Student: The target is a bacterial DUF4326 domain-containing protein, with this sequence: MTAPRRVQRTRKAGQPGIPDGARYVGRPTRWGNPFRISHDRRGPVVHCPDGSELFGFADDANARDWAVAEFRVWIREPEQADLLAAARRALAGRDLACWCAVPAEGEPDHCHAAVLLQISNSPAEASS

The starting minibinder is: DMMELYEEVLDVIDEAYDELGKKGKKKKEDVIKEVTEKLAKKVPGLDEEKAFKYVKDHALKYDNDEYFEETMILYFAKFIEKHLEKQAQ

A model of the two together, with the target as the first chain:
Amino acid sequence: MTAPRRVQRTRKAGQPGIPDGARYVGRPTRWGNPFRISHDRRGPVVHCPDGSELFGFADDANARDWAVAEFRVWIREPEQADLLAAARRALAGRDLACWCAVPAEGEPDHCHAAVLLQISNSPAEASS
Amino acid sequence: DMMELYEEVLDVIDEAYDELGKKGKKKKEDVIKEVTEKLAKKVPGLDEEKAFKYVKDHALKYDNDEYFEETMILYFAKFIEKHLEKQAQ
Repeated sequence: MTAPRRVQRTRKAGQPGIPDGARYVGRPTRWGNPFRISHDRRGPVVHCPDGSELFGFADDANARDWAVAEFRVWIREPEQADLLAAARRALAGRDLACWCAVPAEGEPDHCHAAVLLQISNSPAEASS
Repeated sequence: DMMELYEEVLDVIDEAYDELGKKGKKKKEDVIKEVTEKLAKKVPGLDEEKAFKYVKDHALKYDNDEYFEETMILYFAKFIEKHLEKQAQ
């Protein structure tokens, strides 16, 4: 099997944290989701790259889904053109690792690494 | 730039986990200590004791591995960046 997959970074005894050949794409690498989530008395807070903060999320999953949806839009903005091009060159064909649990087959992946996997291996980018 | 420093600290963290795993050591404080020692070898003049305490005070409270490792990266990098700024002056 040659199709790249989303894998999980873990710290389990006797196992490497990242499989060989996989690229870690989480924070704080350049591939990380800049919509960072923290917690305070308001619950989950999303810290946007423009410096604004969003809160009032129903739970952690809601905040994570929002942050990933925003990452999908953000990475395609003109200001990110160099980063997007770099991602397509550096990440295409590679398994991408993040701390998020890997979903069951057929289930949606709630991780920004899935956005990177899709963007880097898009059929439109494979056309010649 | 800070992104390059984050990547270097991340690599050192992975090295520390590998070495501690061979020794059967897995406590988070032991990880912070090992990373501090490795970074002190790479960064001339780094105050090892202050770096260790600074990072421990911020990172050791996290049971979650993602938060723990991200916090280690951010705070080690912050400590080193300040150290390098002082040396440049």

Tutor: All the structures and binding effects here are computed, not measured.

Student: What happens in the first round, with E66R in the binder's helix 4?

Tutor: It ranks lower. E66 rests against the target's W99, whereas the arginine variant cannot be placed reliably. A positive charge may be unwelcome on this arginine-rich face.

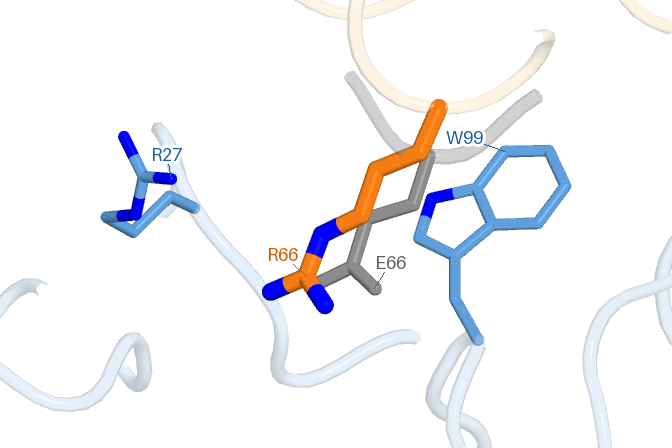
E66R near target R27 and W99, with the old side chain gray, the new one orange and target residues blue. Each close-up shows one of several predicted models, with close polar atoms joined by dashes; only those that persist from model to model count as bonds in the text.

Student: What about L10E, in helix 1?

Tutor: That ranks worse. The leucine lies against the target's Y24, and with glutamate no dependable binding arrangement emerges. Putting a charge into a hydrophobic contact is probably costly.

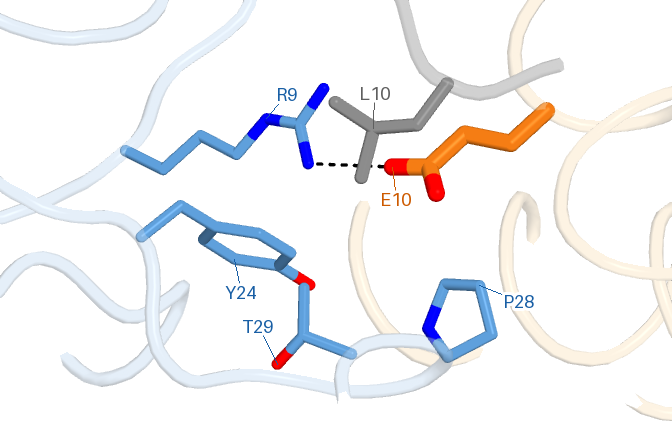
L10E with target R9, Y24, P28 and T29.

Student: And M3D, near the start of that helix?

Tutor: It is predicted to bind better. Methionine only grazes the target's P28, T29 and R30. Aspartate settles against R30 and forms a salt bridge with it, a likely source of the gain. M3D enters the baseline.

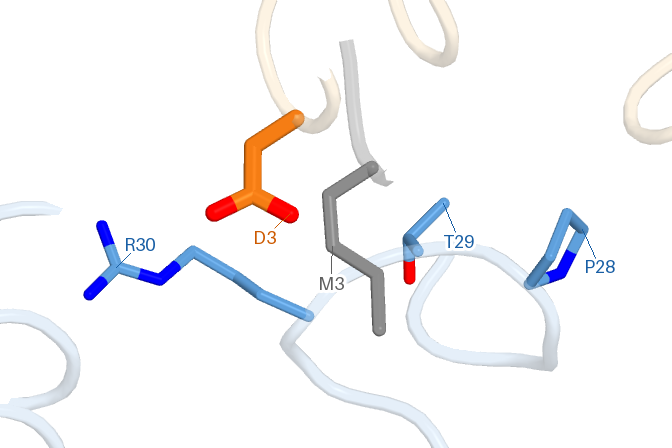
M3D with target P28, T29 and R30.

Student: How does E69D, in helix 4, fare?

Tutor: Lower than the baseline. Both acids form salt bridges with the target's R9 and R11 and touch its W99, but aspartate, one methylene shorter, no longer lies along R11. Length seems to matter as well as charge.

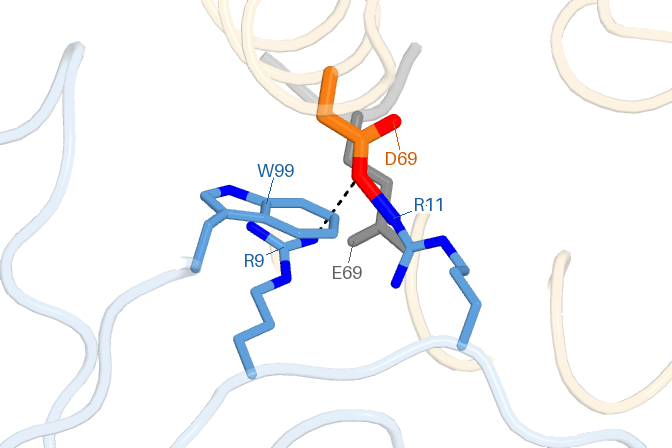
E69D with target R9, R11 and W99.

Student: What does E66V do?

Tutor: The design ranks worse. Valine still meets the target's W99, and binder L10 picks up target R9. However, binder D65 loses its packing with R11 and W99, and E69 its packing with R11. Glutamate may help seat its neighbours in a way the short, branched valine cannot.

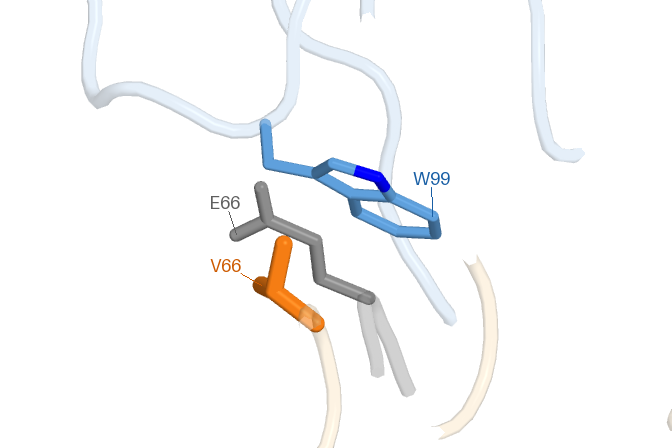
E66V beside target W99.

Student: And D18I, in helix 1?

Tutor: This ranks higher and is carried forward. The aspartate has no lasting partner, while isoleucine nestles against the target's Q15 and P16, plausibly adding a useful nonpolar contact. Binder D14 gains contact with target P16 and a hydrogen bond to the G17 backbone, giving up its salt bridge to R9. Binder E69 shifts its packing from R11 to R9.

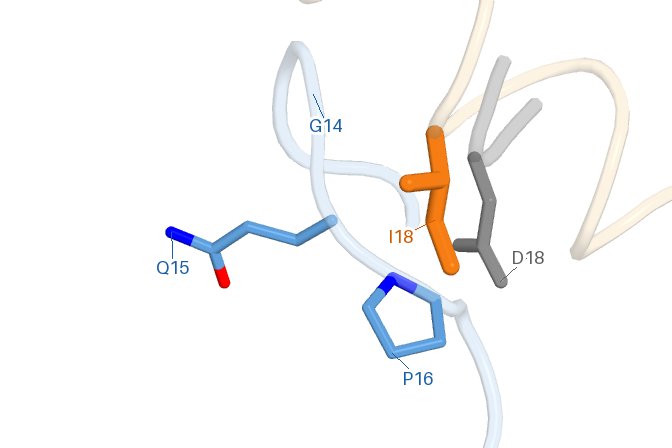
D18I with target G14, Q15 and P16.

Student: What comes of E69R?

Tutor: It is predicted to bind far worse. Glutamate pairs with the target's R9 and R11, while the arginine variant has no trustworthy modelled position. Repulsion from those same arginines is the likely cause.

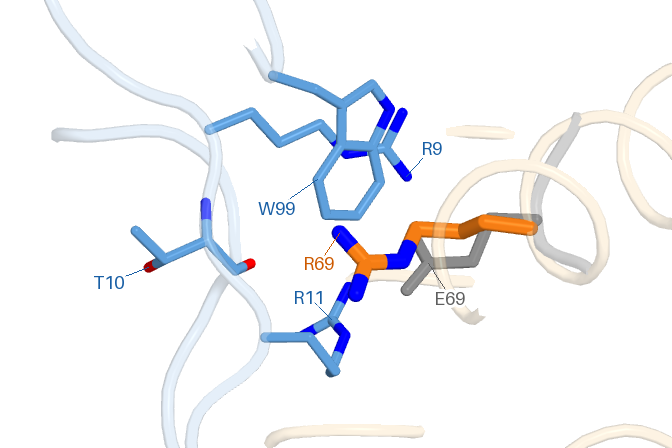
E69R, laid onto the earlier design's pose, with target R9, T10, R11 and W99.

Student: And N64S, in a binder loop?

Tutor: The ranking is about the same. Neither asparagine nor serine keeps in touch with the target, and the baseline stands.

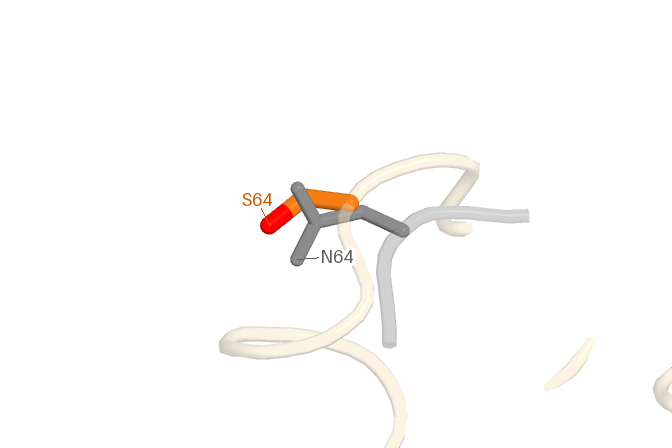
N64S, with no target residue close enough to draw.

Student: Where does E70K, in helix 4, land?

Tutor: Far lower. Glutamate sits against the target's R27. Lysine touches both R27 and P28, but brings its positive charge close to the arginine's, and binder E69 loses its packing with target R9. Repulsion appears to outweigh the added contact.

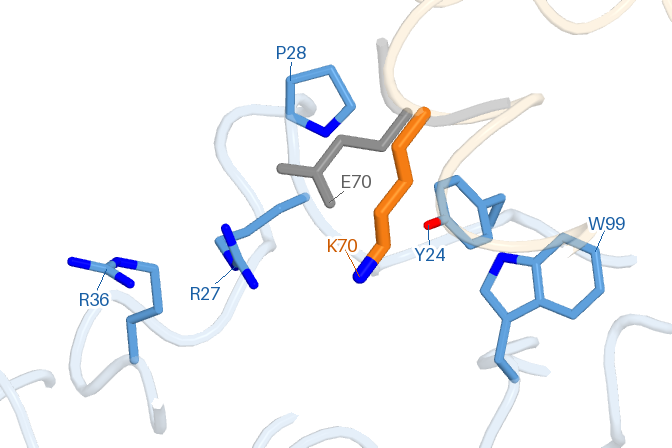
E70K with target Y24, R27, P28, R36 and W99.

Student: What about E69M?

Tutor: It ranks far worse. The salt bridges to the target's R9 and R11 vanish, as does the contact with W99, and methionine merely brushes R11. The binder shifts: its D14 regains a salt bridge to R9 but leaves target P16 and G17, and its I18 also leaves P16. A long side chain without the negative charge seems insufficient.

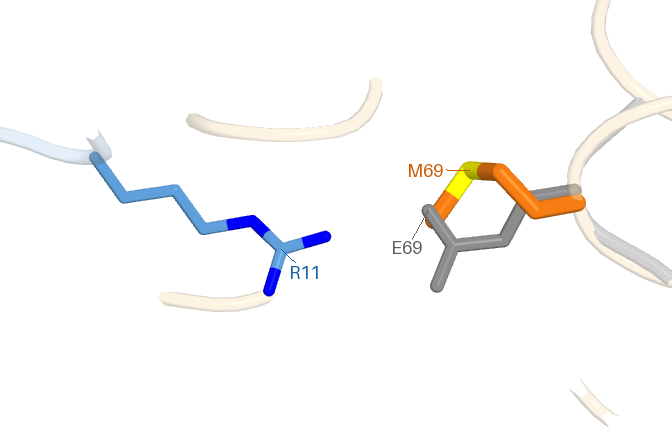
E69M near target R11, with the old binder laid onto the new pose.

Student: How about I73M, further along helix 4?

Tutor: That ranks better and joins the baseline. Isoleucine touches the target's P28, while methionine reaches both P28 and Y24. Its longer, flexible chain probably fits this nonpolar patch more fully. Binder D3 also gains a hydrogen bond to the backbone of target R30.

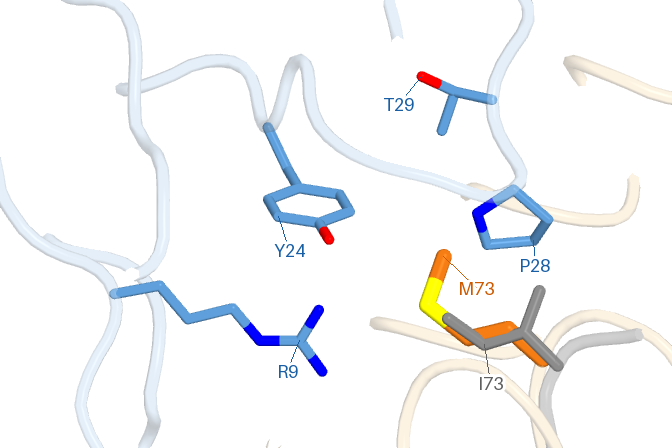
I73M with target R9, Y24, P28 and T29.

Student: What does E69D do on this baseline?

Tutor: Here it ranks far lower. Aspartate keeps the salt bridges to the target's R9 and R11 and still touches W99, but no longer lies against R9. Binder D65 loses W99, and D3 loses its hydrogen bond to the R30 backbone. The shorter acid may make its bridges at the expense of the fit elsewhere.

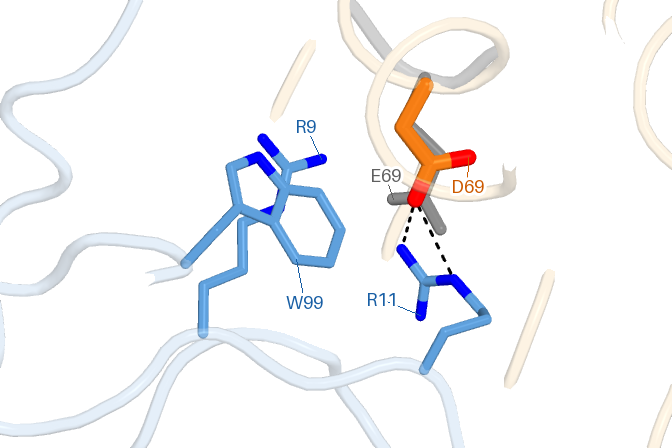
E69D with target R9, R11 and W99.

Student: And D1N, at the binder's N-terminus?

Tutor: The ranking hardly moves. Neither residue engages the target steadily, so this charge seems dispensable. The edit is not kept.

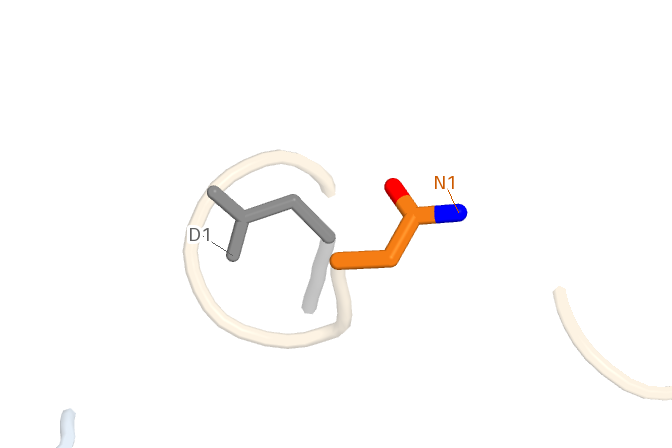
D1N, with no target residue within drawing range.

Student: What about D63E, in the loop before helix 4?

Tutor: It ranks roughly level, leaving the baseline unchanged. Neither the shorter nor the longer acid finds a regular partner on the target.

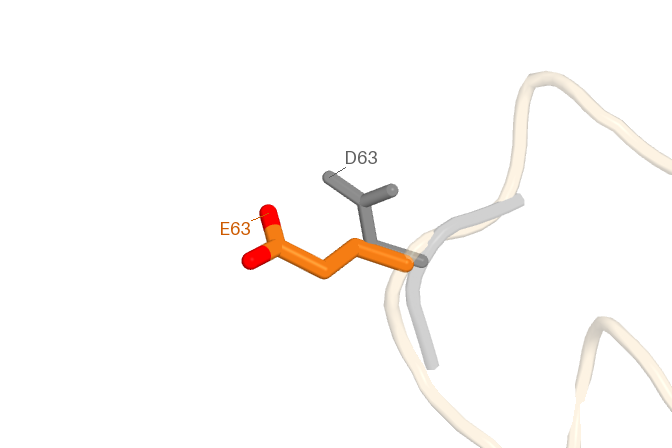
D63E, with no target residue near enough to show.

Student: What follows from E8M, in helix 1?

Tutor: Predicted binding stays about the same, and the edit is set aside. Position 8 makes no persistent target contact with either residue. Neighbouring E7 loses its packing with target R23, at no evident cost.

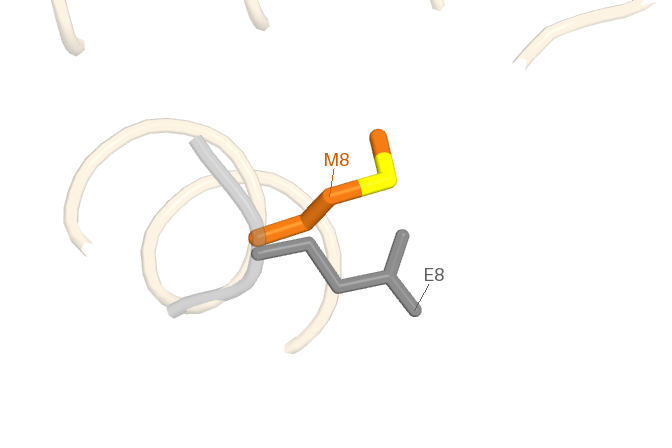
E8M, with no target residue close enough to appear.

Student: And D14T, in the same helix?

Tutor: That is predicted to bind far worse. Aspartate forms a salt bridge with the target's R11, touches P16 and hydrogen-bonds to the backbone of target G17 and I18. Threonine instead hydrogen-bonds to R9 and leans on R11, and the binder moves. Its D3 trades packing and a backbone hydrogen bond at R30 for links to target R23 and W31, its E7 bonds to the Y24 backbone, and its I18 leaves Q15. The new contacts apparently cannot replace the carboxylate's hold on the target loop.

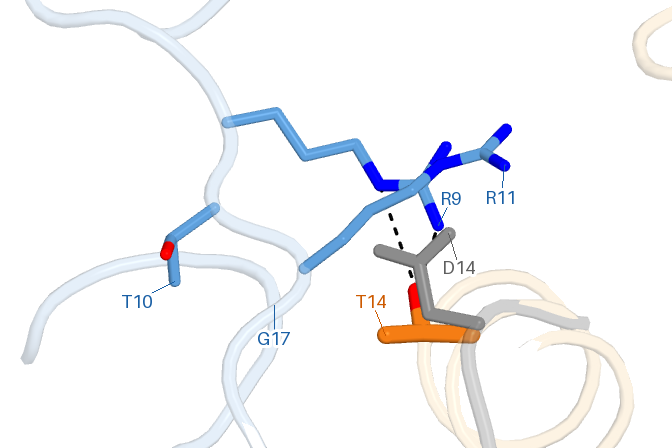
D14T with target R9, T10, R11 and G17, the old binder laid onto the new pose.

Student: How does E69W fare?

Tutor: It ranks far worse, and no convincing complex is predicted. Glutamate fits against the target's R9 and W99 and bridges to R9 and R11. Tryptophan cannot form salt bridges, and its bulk may crowd the site.

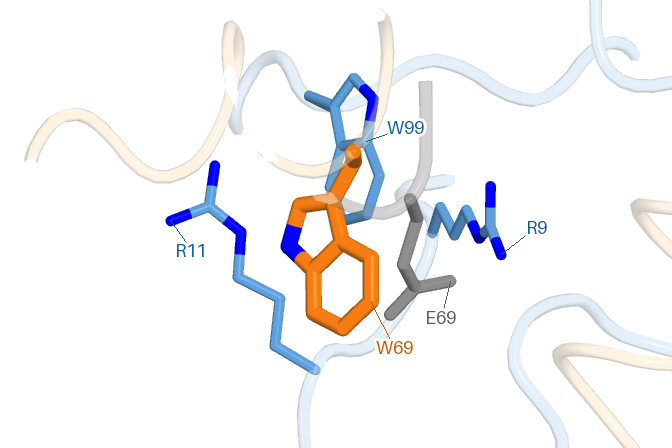
E69W with target R9, R11 and W99.

Student: Which design is best overall?

Tutor: The one carrying M3D, D18I and I73M. It ranks far higher than the start, and its interface is predicted with confidence. Its sequence is: DMDELYEEVLDVIDEAYIELGKKGKKKKEDVIKEVTEKLAKKVPGLDEEKAFKYVKDHALKYDNDEYFEETMMLYFAKFIEKHLEKQAQ

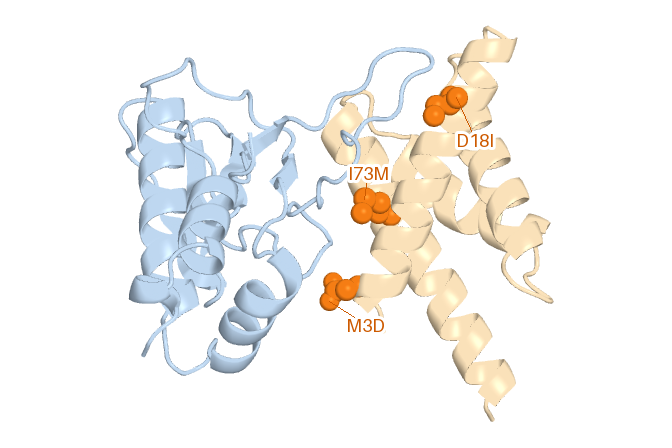
The final complex, with the target pale blue, the binder pale orange and side chains that differ from the start as orange spheres.

Student: So what does this target want from a binder?

Tutor: The predictions favor acids facing its arginines, with well-fitted hydrophobic residues alongside, presented by helices 1 and 4. Binder position 69 wants glutamate for target R9 and R11; the shorter, neutral, bulky and positive replacements all rank lower. Binder D14 serves R11 and the nearby loop backbone, D3 serves R30, and E70 serves R27. E66 suits the spot beside target W99 better than valine or arginine does.

For nonpolar contacts, the predictions favor binder L10 against target I18 and Y24, binder I18 against target Q15 and P16, and binder M73 across target Y24 and P28. The binder's Y6, E7, Y17, D65 and L74 also line the modelled interface, though no round tests them directly. The edits tried at binder positions 1, 8, 63 and 64 make little difference. What to avoid, by these predictions, is positive charge at 66, 69 or 70, an acid in place of L10, and giving up the carboxylate at 14 or 69.